Designing a minibinder against S-ribosylhomocysteine lyase

The binder covers a patch of helices and loops on S-ribosylhomocysteine lyase from Lactococcus lactis subsp. cremoris. This surface offers aromatic side chains, exposed backbone groups and a mix of acidic and basic residues.

Target sequence: MAEVESFQLDHTKVLAPYVRLIGSETGPKGDVITNFDVRFVQPNANAIGMAALHTIEHSMASLIRDRIDGMIDFSPFGCQTGFHMIMWGEHSSEEIAKVIKSSLEELSSDEFGWDNVPGVAEKECGNYRNHSLFGAKEWSKKILAEGISTDPYERKVI

Starting binder, 65 residues: SKEALKQFFKPIMDEIFDIHSQAQKFAFVKSGGNMDEETRKYFQEQEELMRKILAFLRENGLEVV

This is the structural model for those sequences.
Amino acid sequence: MAEVESFQLDHTKVLAPYVRLIGSETGPKGDVITNFDVRFVQPNANAIGMAALHTIEHSMASLIRDRIDGMIDFSPFGCQTGFHMIMWGEHSSEEIAKVIKSSLEELSSDEFGWDNVPGVAEKECGNYRNHSLFGAKEWSKKILAEGISTDPYERKVI
Amino acid sequence: SKEALKQFFKPIMDEIFDIHSQAQKFAFVKSGGNMDEETRKYFQEQEELMRKILAFLRENGLEVV
Repeated sequence: MAEVESFQLDHTKVLAPYVRLIGSETGPKGDVITNFDVRFVQPNANAIGMAALHTIEHSMASLIRDRIDGMIDFSPFGCQTGFHMIMWGEHSSEEIAKVIKSSLEELSSDEFGWDNVPGVAEKECGNYRNHSLFGAKEWSKKILAEGISTDPYERKVI
Repeated sequence: SKEALKQFFKPIMDEIFDIHSQAQKFAFVKSGGNMDEETRKYFQEQEELMRKILAFLRENGLEVV
């Protein structure tokens, strides 16, 4: 019976927002990937609305890549409380948390407008109407105000 | 209960945010990225109202964001 790491986390014991290092894996040719749980919202207490989550996804895809090389993927959890983040190479939760914080700061800024959200046209997006820049900014501000911890169990806010 | 009221208001506020964003995005695209000042102020006023509603909900224990 296959075991899924995400289902082995006790979601009632974590304190969001946080960046959690899930683990690193080495491929058969020696390349390393590192997987992160970027949790924005306290599990089972709230969820980011899909339009806001979608705009965060699109915006962060560019904002994170402006700050760090080697991001493979940044995709939302189905429960709408955070994102999977996959990196080439080895990275720490502290390094990643700093990148996430800085990216959310730019996203939440007044200067970040619709012209800064990538991929919002019909040909670029599978549900191009399902975006909320206002929602993305309000959630970003709340996440920053609560503080992003480098640990899921003890608040170590950067 | 406040938790029940929060569960009620949450999807309503999400829908209001979605409607605002769809209208603003449409206006931005229609203008070719050059919305005039009057239109920009109209959407800014809507955002200010939405922030006031969020603050009111928060003050009453109904934090939906």

The binder's first helix runs past the target's Trp114 and Ser132, its second lies against target Phe134, and its tail reaches target Trp139 and Lys142. All structures and binding outcomes here are computed predictions, not measurements. Each trial modifies the current lead, the best design so far.

Trial 1. S21D+Q24E+F28Y changes the first helix, where Ser21 hydrogen-bonds to target Ser132 and the Leu133 backbone, while Gln24 and Phe28 rest on target Trp114. Predicted binding is essentially unchanged, so the starting design stays. Asp21 adds packing and a hydrogen bond to the target's Phe134 backbone, but the combination shows no net benefit.

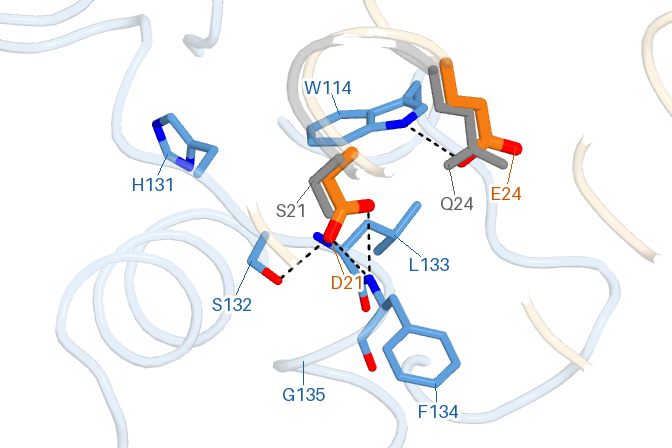
S21D and Q24E near target Trp114, Ser132 and Phe134, with old side chains gray, new ones orange and target residues blue. Throughout, dashed lines are the polar contacts of just the one model drawn; a bond that most other predictions lack is treated as absent in the text.

Trial 2. S21D+K25R+F28Y repeats two of those replacements and alters Lys25, which touches target Trp114 and bonds to the Val120 and Tyr128 backbones. Predicted binding is stronger, and this becomes the current lead. Asp21 bonds to target Ser132 and the Leu133 and Phe134 backbones, plausibly because a carboxylate suits the free amide groups at a helix's start. Arg25 keeps the Trp114 and Tyr128 contacts, and Tyr28 packs as phenylalanine did. No single replacement can take the credit.

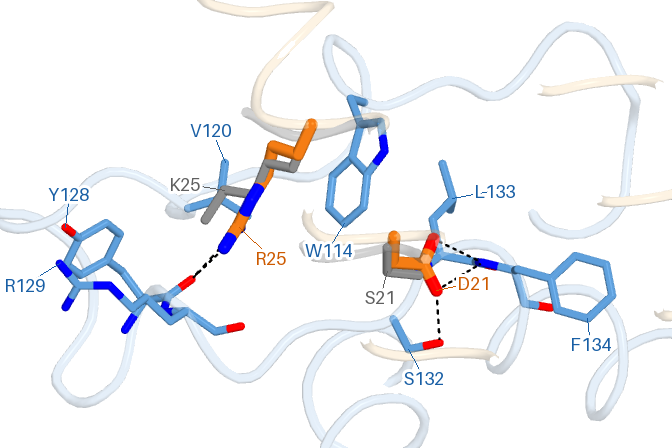
S21D and K25R beside target Trp114, Tyr128 and Ser132.

Trial 3. D21I+E63S replaces that aspartate and the tail's Glu63, which forms a salt bridge with target Lys142. The predicted loss is large, and the binder cannot be placed reliably. Isoleucine's side chain cannot hydrogen-bond and serine has no charge, so either could be responsible.

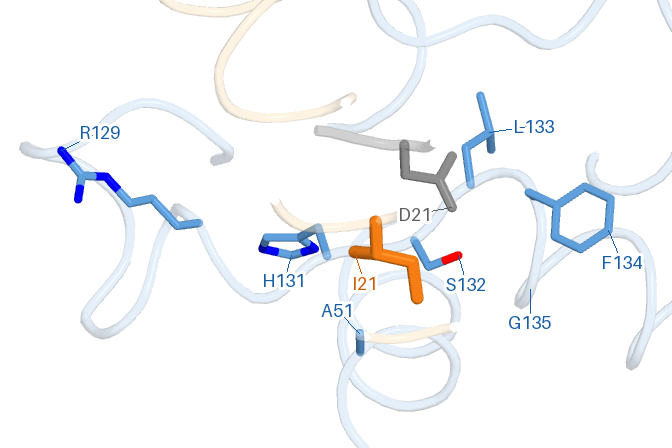
D21I near target Ser132, Leu133 and Phe134.

Trial 4. D21S+V65I restores serine beside target Ser132 and enlarges the terminal Val65, which lies against target Glu138 and Trp139. The calculation disfavors the pair. Ile65 keeps valine's contacts, whereas Ser21 trades three hydrogen bonds for one to the target's His131 backbone, making it the likelier cause.

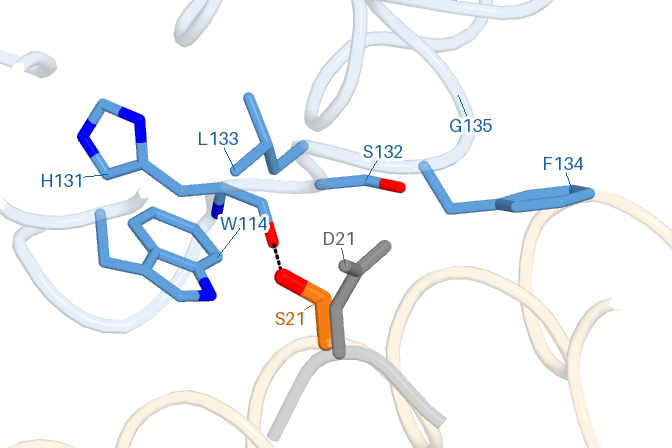
D21S beside target His131, Ser132 and Phe134.

Trial 5. D14E+Q24E alters Asp14, which grazes target Gly49, and Gln24, which hydrogen-bonds to target Trp114. The modelled interface improves, and both replacements join the current lead. The contacts stay the same and do not explain the gain, especially as Q24E was also part of the neutral first trial.

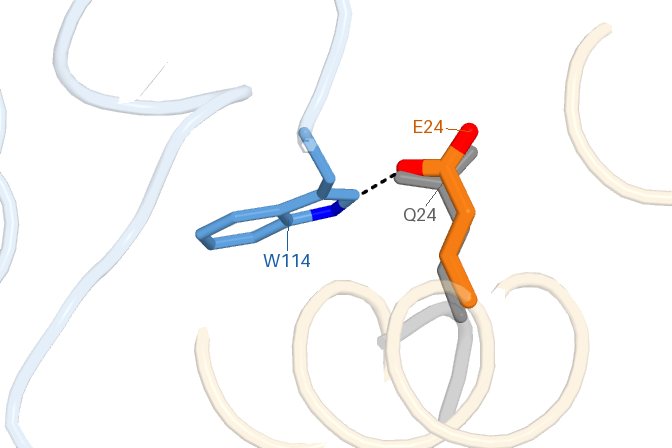
Q24E next to target Trp114.

Trial 6. F17V+D21M changes two first-helix residues that both lean on target Phe134. Predicted binding is much weaker, with no dependable arrangement of the complex. Valine probably covers less of that ring, and methionine cannot reproduce aspartate's hydrogen bonds.

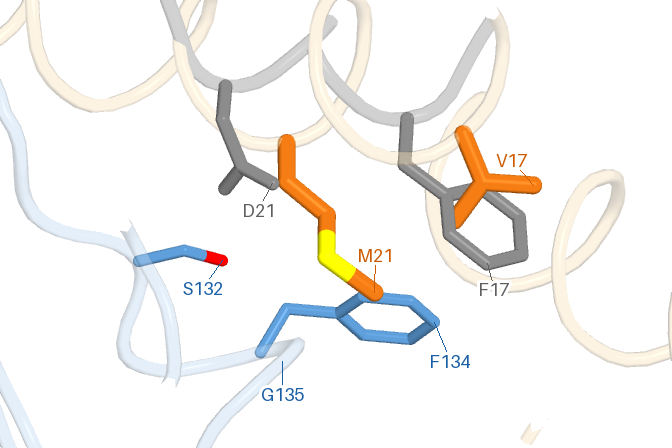
D21M and F17V near target Ser132, Phe134 and Gly135, with the old binder laid onto the new pose.

Trial 7. P11E+D18E+R25Y replaces Pro11, which has no lasting contact, Asp18, which skims target Arg129 and His131, and Arg25, here bonded to the target's Val120 and Tyr128 backbones. The result is probably a predicted loss. Glu18 reaches target Ala51, while Tyr25 rests on target Trp114 and Val120 but lacks the Tyr128 bond, a possible cost.

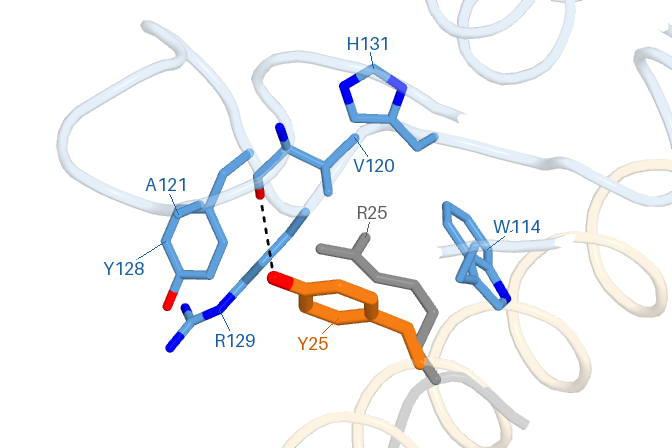
R25Y among target Trp114, Val120 and Tyr128.

Trial 8. D21S+R25Y+A55E changes two residues that bond to the target backbone, plus Ala55, off the interface on the second helix. The modelled interface deteriorates sharply. Ser21 again bonds only to target His131, and Tyr25 touches target Tyr128 without bonding to it. The lost hydrogen bonds may outweigh the added packing.

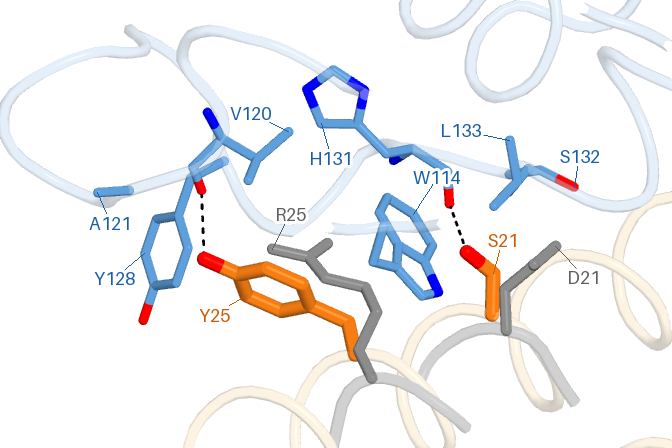
D21S and R25Y near target Trp114, Tyr128 and His131.

Trial 9. Q22N+V65E shortens Gln22, which bonds to the target's Arg129 and His131 backbones, and replaces the valine on target Glu138 and Trp139. A large predicted loss follows, leaving the binder's position uncertain. Asparagine may fall short of the backbone, or Glu65 may be repelled by target Glu138.

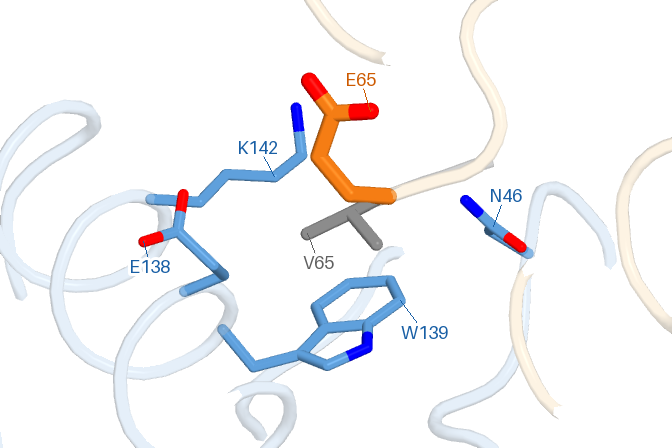
V65E near target Glu138, Trp139 and Lys142.

Trial 10. E14Y+D21W+V65I enlarges three binder residues: Glu14 near target Gly49, Asp21 at target Ser132 and Val65 on target Trp139. The calculation strongly disfavors the set and finds no convincing placement. Tryptophan is a likely culprit, being bulky and unable to accept aspartate's hydrogen bonds.

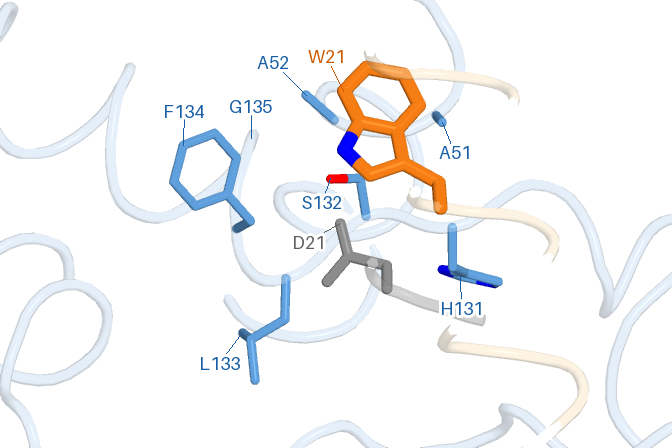
D21W near target His131, Ser132 and Phe134.

Trial 11. F26E+E45D+K52E changes one first-helix and two second-helix residues, none in steady contact with the target. There is a predicted gain, and the current lead takes all three. The new residues make no stable contacts either, so direct interactions offer no explanation. Removing an exposed hydrophobic ring or adding negative charge might help.

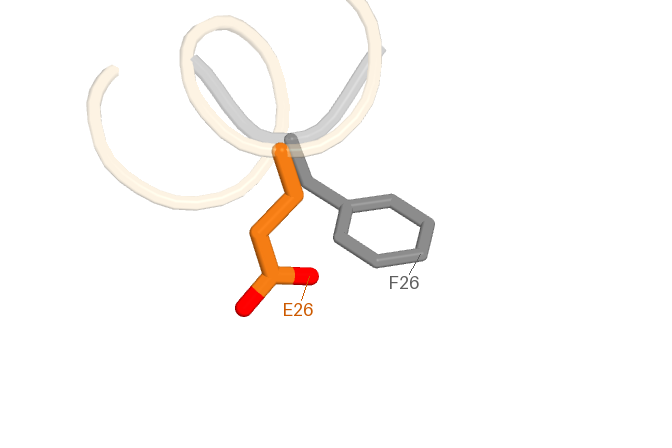
F26E, with no target residue close enough to draw.

Trial 12. D21S+R25Y revisits the aspartate bonded to target Ser132 and the arginine bonded to target Val120 and Tyr128. Predicted binding is weaker. Ser21 shifts to target His131, and Tyr25 packs without hydrogen bonds. A new salt bridge from binder Glu26 to target Arg129 apparently fails to compensate.

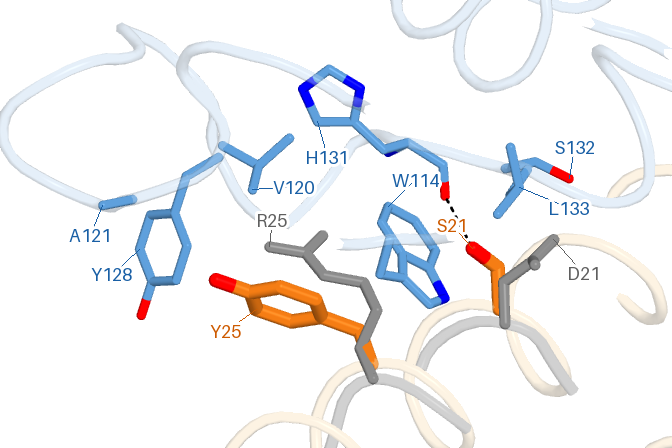
D21S and R25Y beside target Trp114, Val120 and Ser132.

Trial 13. K10N+Y28S+R51E replaces Lys10, bonded to target Asn46 and Ala47, Tyr28, lying on target Trp114 and Asp115, and Arg51, salt-bridged to target Glu138. The modelled interface deteriorates greatly. Asn10 and Ser28 hardly reach their partners, and Glu51 pairs with target Lys141 but faces the like charge of Glu138. All three could contribute.

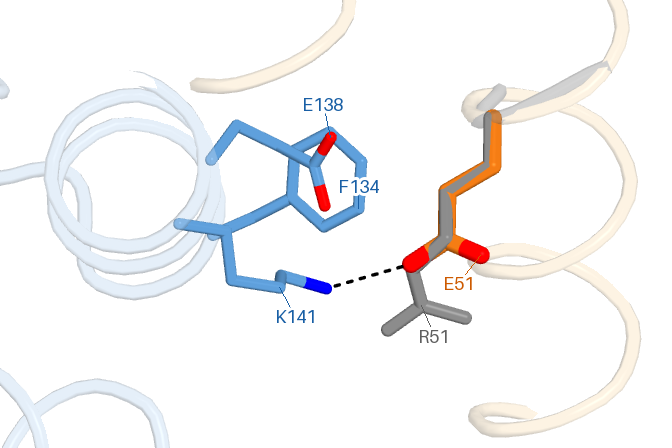
R51E near target Phe134, Glu138 and Lys141.

Trial 14. Y28E+V65E puts acids in place of the ring on target Trp114 and the valine on target Glu138 and Trp139. Predicted binding is far weaker. Glu28 loses steady contact, and Glu65 sits by the negative Glu138, so lost packing and repulsion are both plausible. As in trial 13, binder Glu24 loses its bond to Trp114, suggesting that the ring supports it.

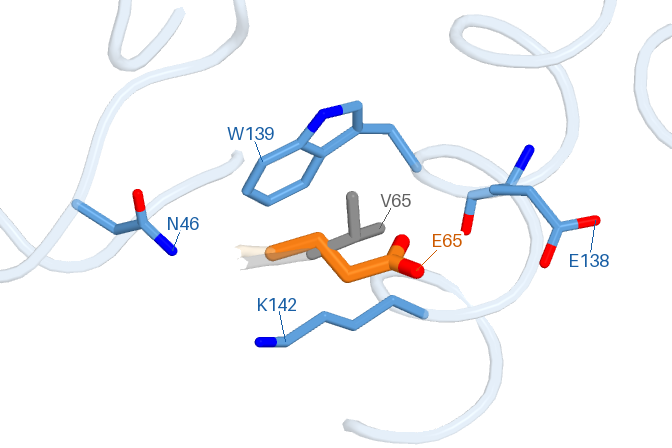
V65E beside target Glu138, Trp139 and Lys142.

Trial 15. D18E+D21S+R25Y repeats trial 12 and also lengthens Asp18, which now brushes target Ala51 and Ser132. This too is disfavored by the calculation. Glu18 makes only glancing contacts, which seemingly cannot offset the hydrogen bonds lost at binder positions 21 and 25.

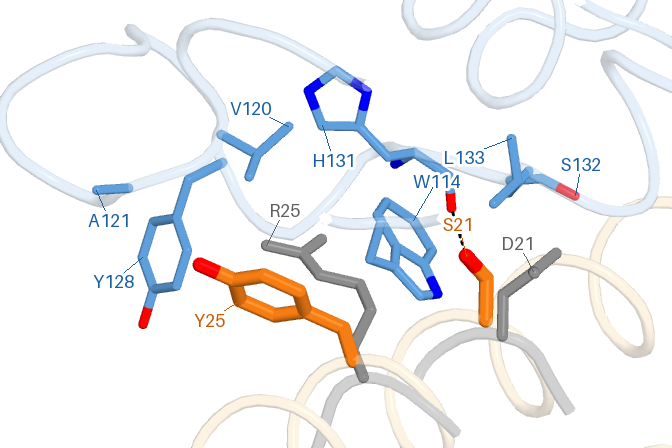
D21S and R25Y near target Val120, Tyr128 and His131.

Trial 16. A4E+P11G+K30R alters three first-helix residues with no regular target partner. Predicted binding holds about level, and the current lead stays. The new residues also remain off the interface, which probably explains why little changes.

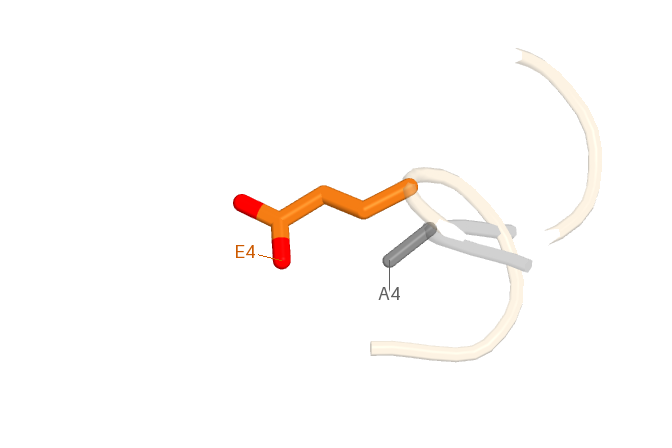
A4E, with no target residue near enough to show.

Trial 17. E47I+V65Y replaces the second helix's Glu47, which rests on target Phe134, and the terminal valine beside target Trp139. The predicted loss is large. Ile47 still meets Phe134 and Tyr65 adds a contact with target Gly135, but binder Lys10 loses its bond to target Asn46. The larger ring may displace the tail, though the contacts do not clearly account for so big a drop.

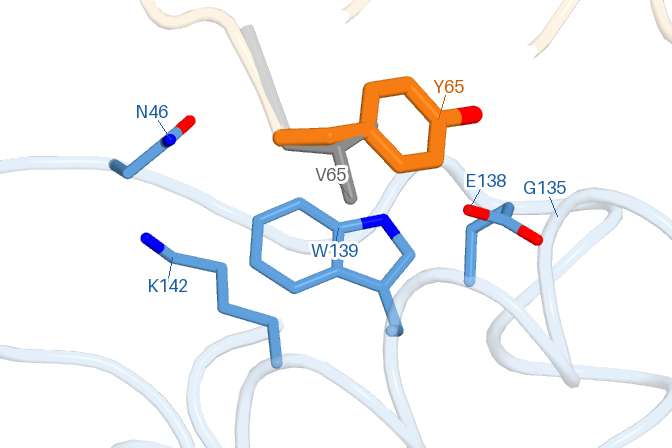
V65Y among target Asn46, Gly135, Glu138 and Trp139.

The best design comes from trial 11 and carries D14E+S21D+Q24E+K25R+F26E+F28Y+E45D+K52E. Its predicted binding is much stronger than the starting binder's, and its interface is modelled with confidence.

Final sequence: SKEALKQFFKPIMEEIFDIHDQAEREAYVKSGGNMDEETRKYFQDQEELMREILAFLRENGLEVV

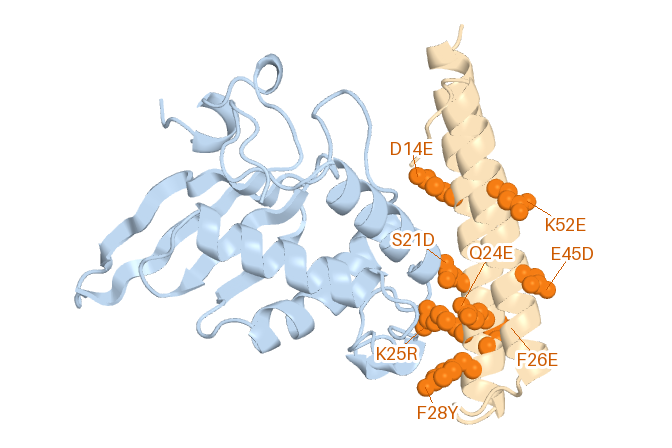
The final complex, with the target pale blue, the binder pale orange and side chains that differ from the start as orange spheres.

The predictions favor aspartate at binder position 21, bonding to target Ser132 and the Leu133 and Phe134 backbones. Every trial replacing it, whether with serine or a hydrophobic residue, fares worse, although always alongside other replacements. Around target Trp114, the favored set is Glu24 as a hydrogen-bond acceptor, an aromatic ring at 28, and Arg25 reaching the target's loop backbone. Binder Phe17, Glu47, Met50, Arg51 and Leu54 surround target Phe134. Polar links complete the interface: binder Lys10 to target Asn46, Arg51 to target Glu138, and Glu63 to target Lys142.

At binder position 65, the calculation favors designs that keep a compact valine. It disfavors combinations containing glutamate or tyrosine there, tyrosine at 25, a reversed charge at 51, or the loss of a ring at 17 or 28. Extra acidic residues away from the interface appear tolerated and may improve predicted binding.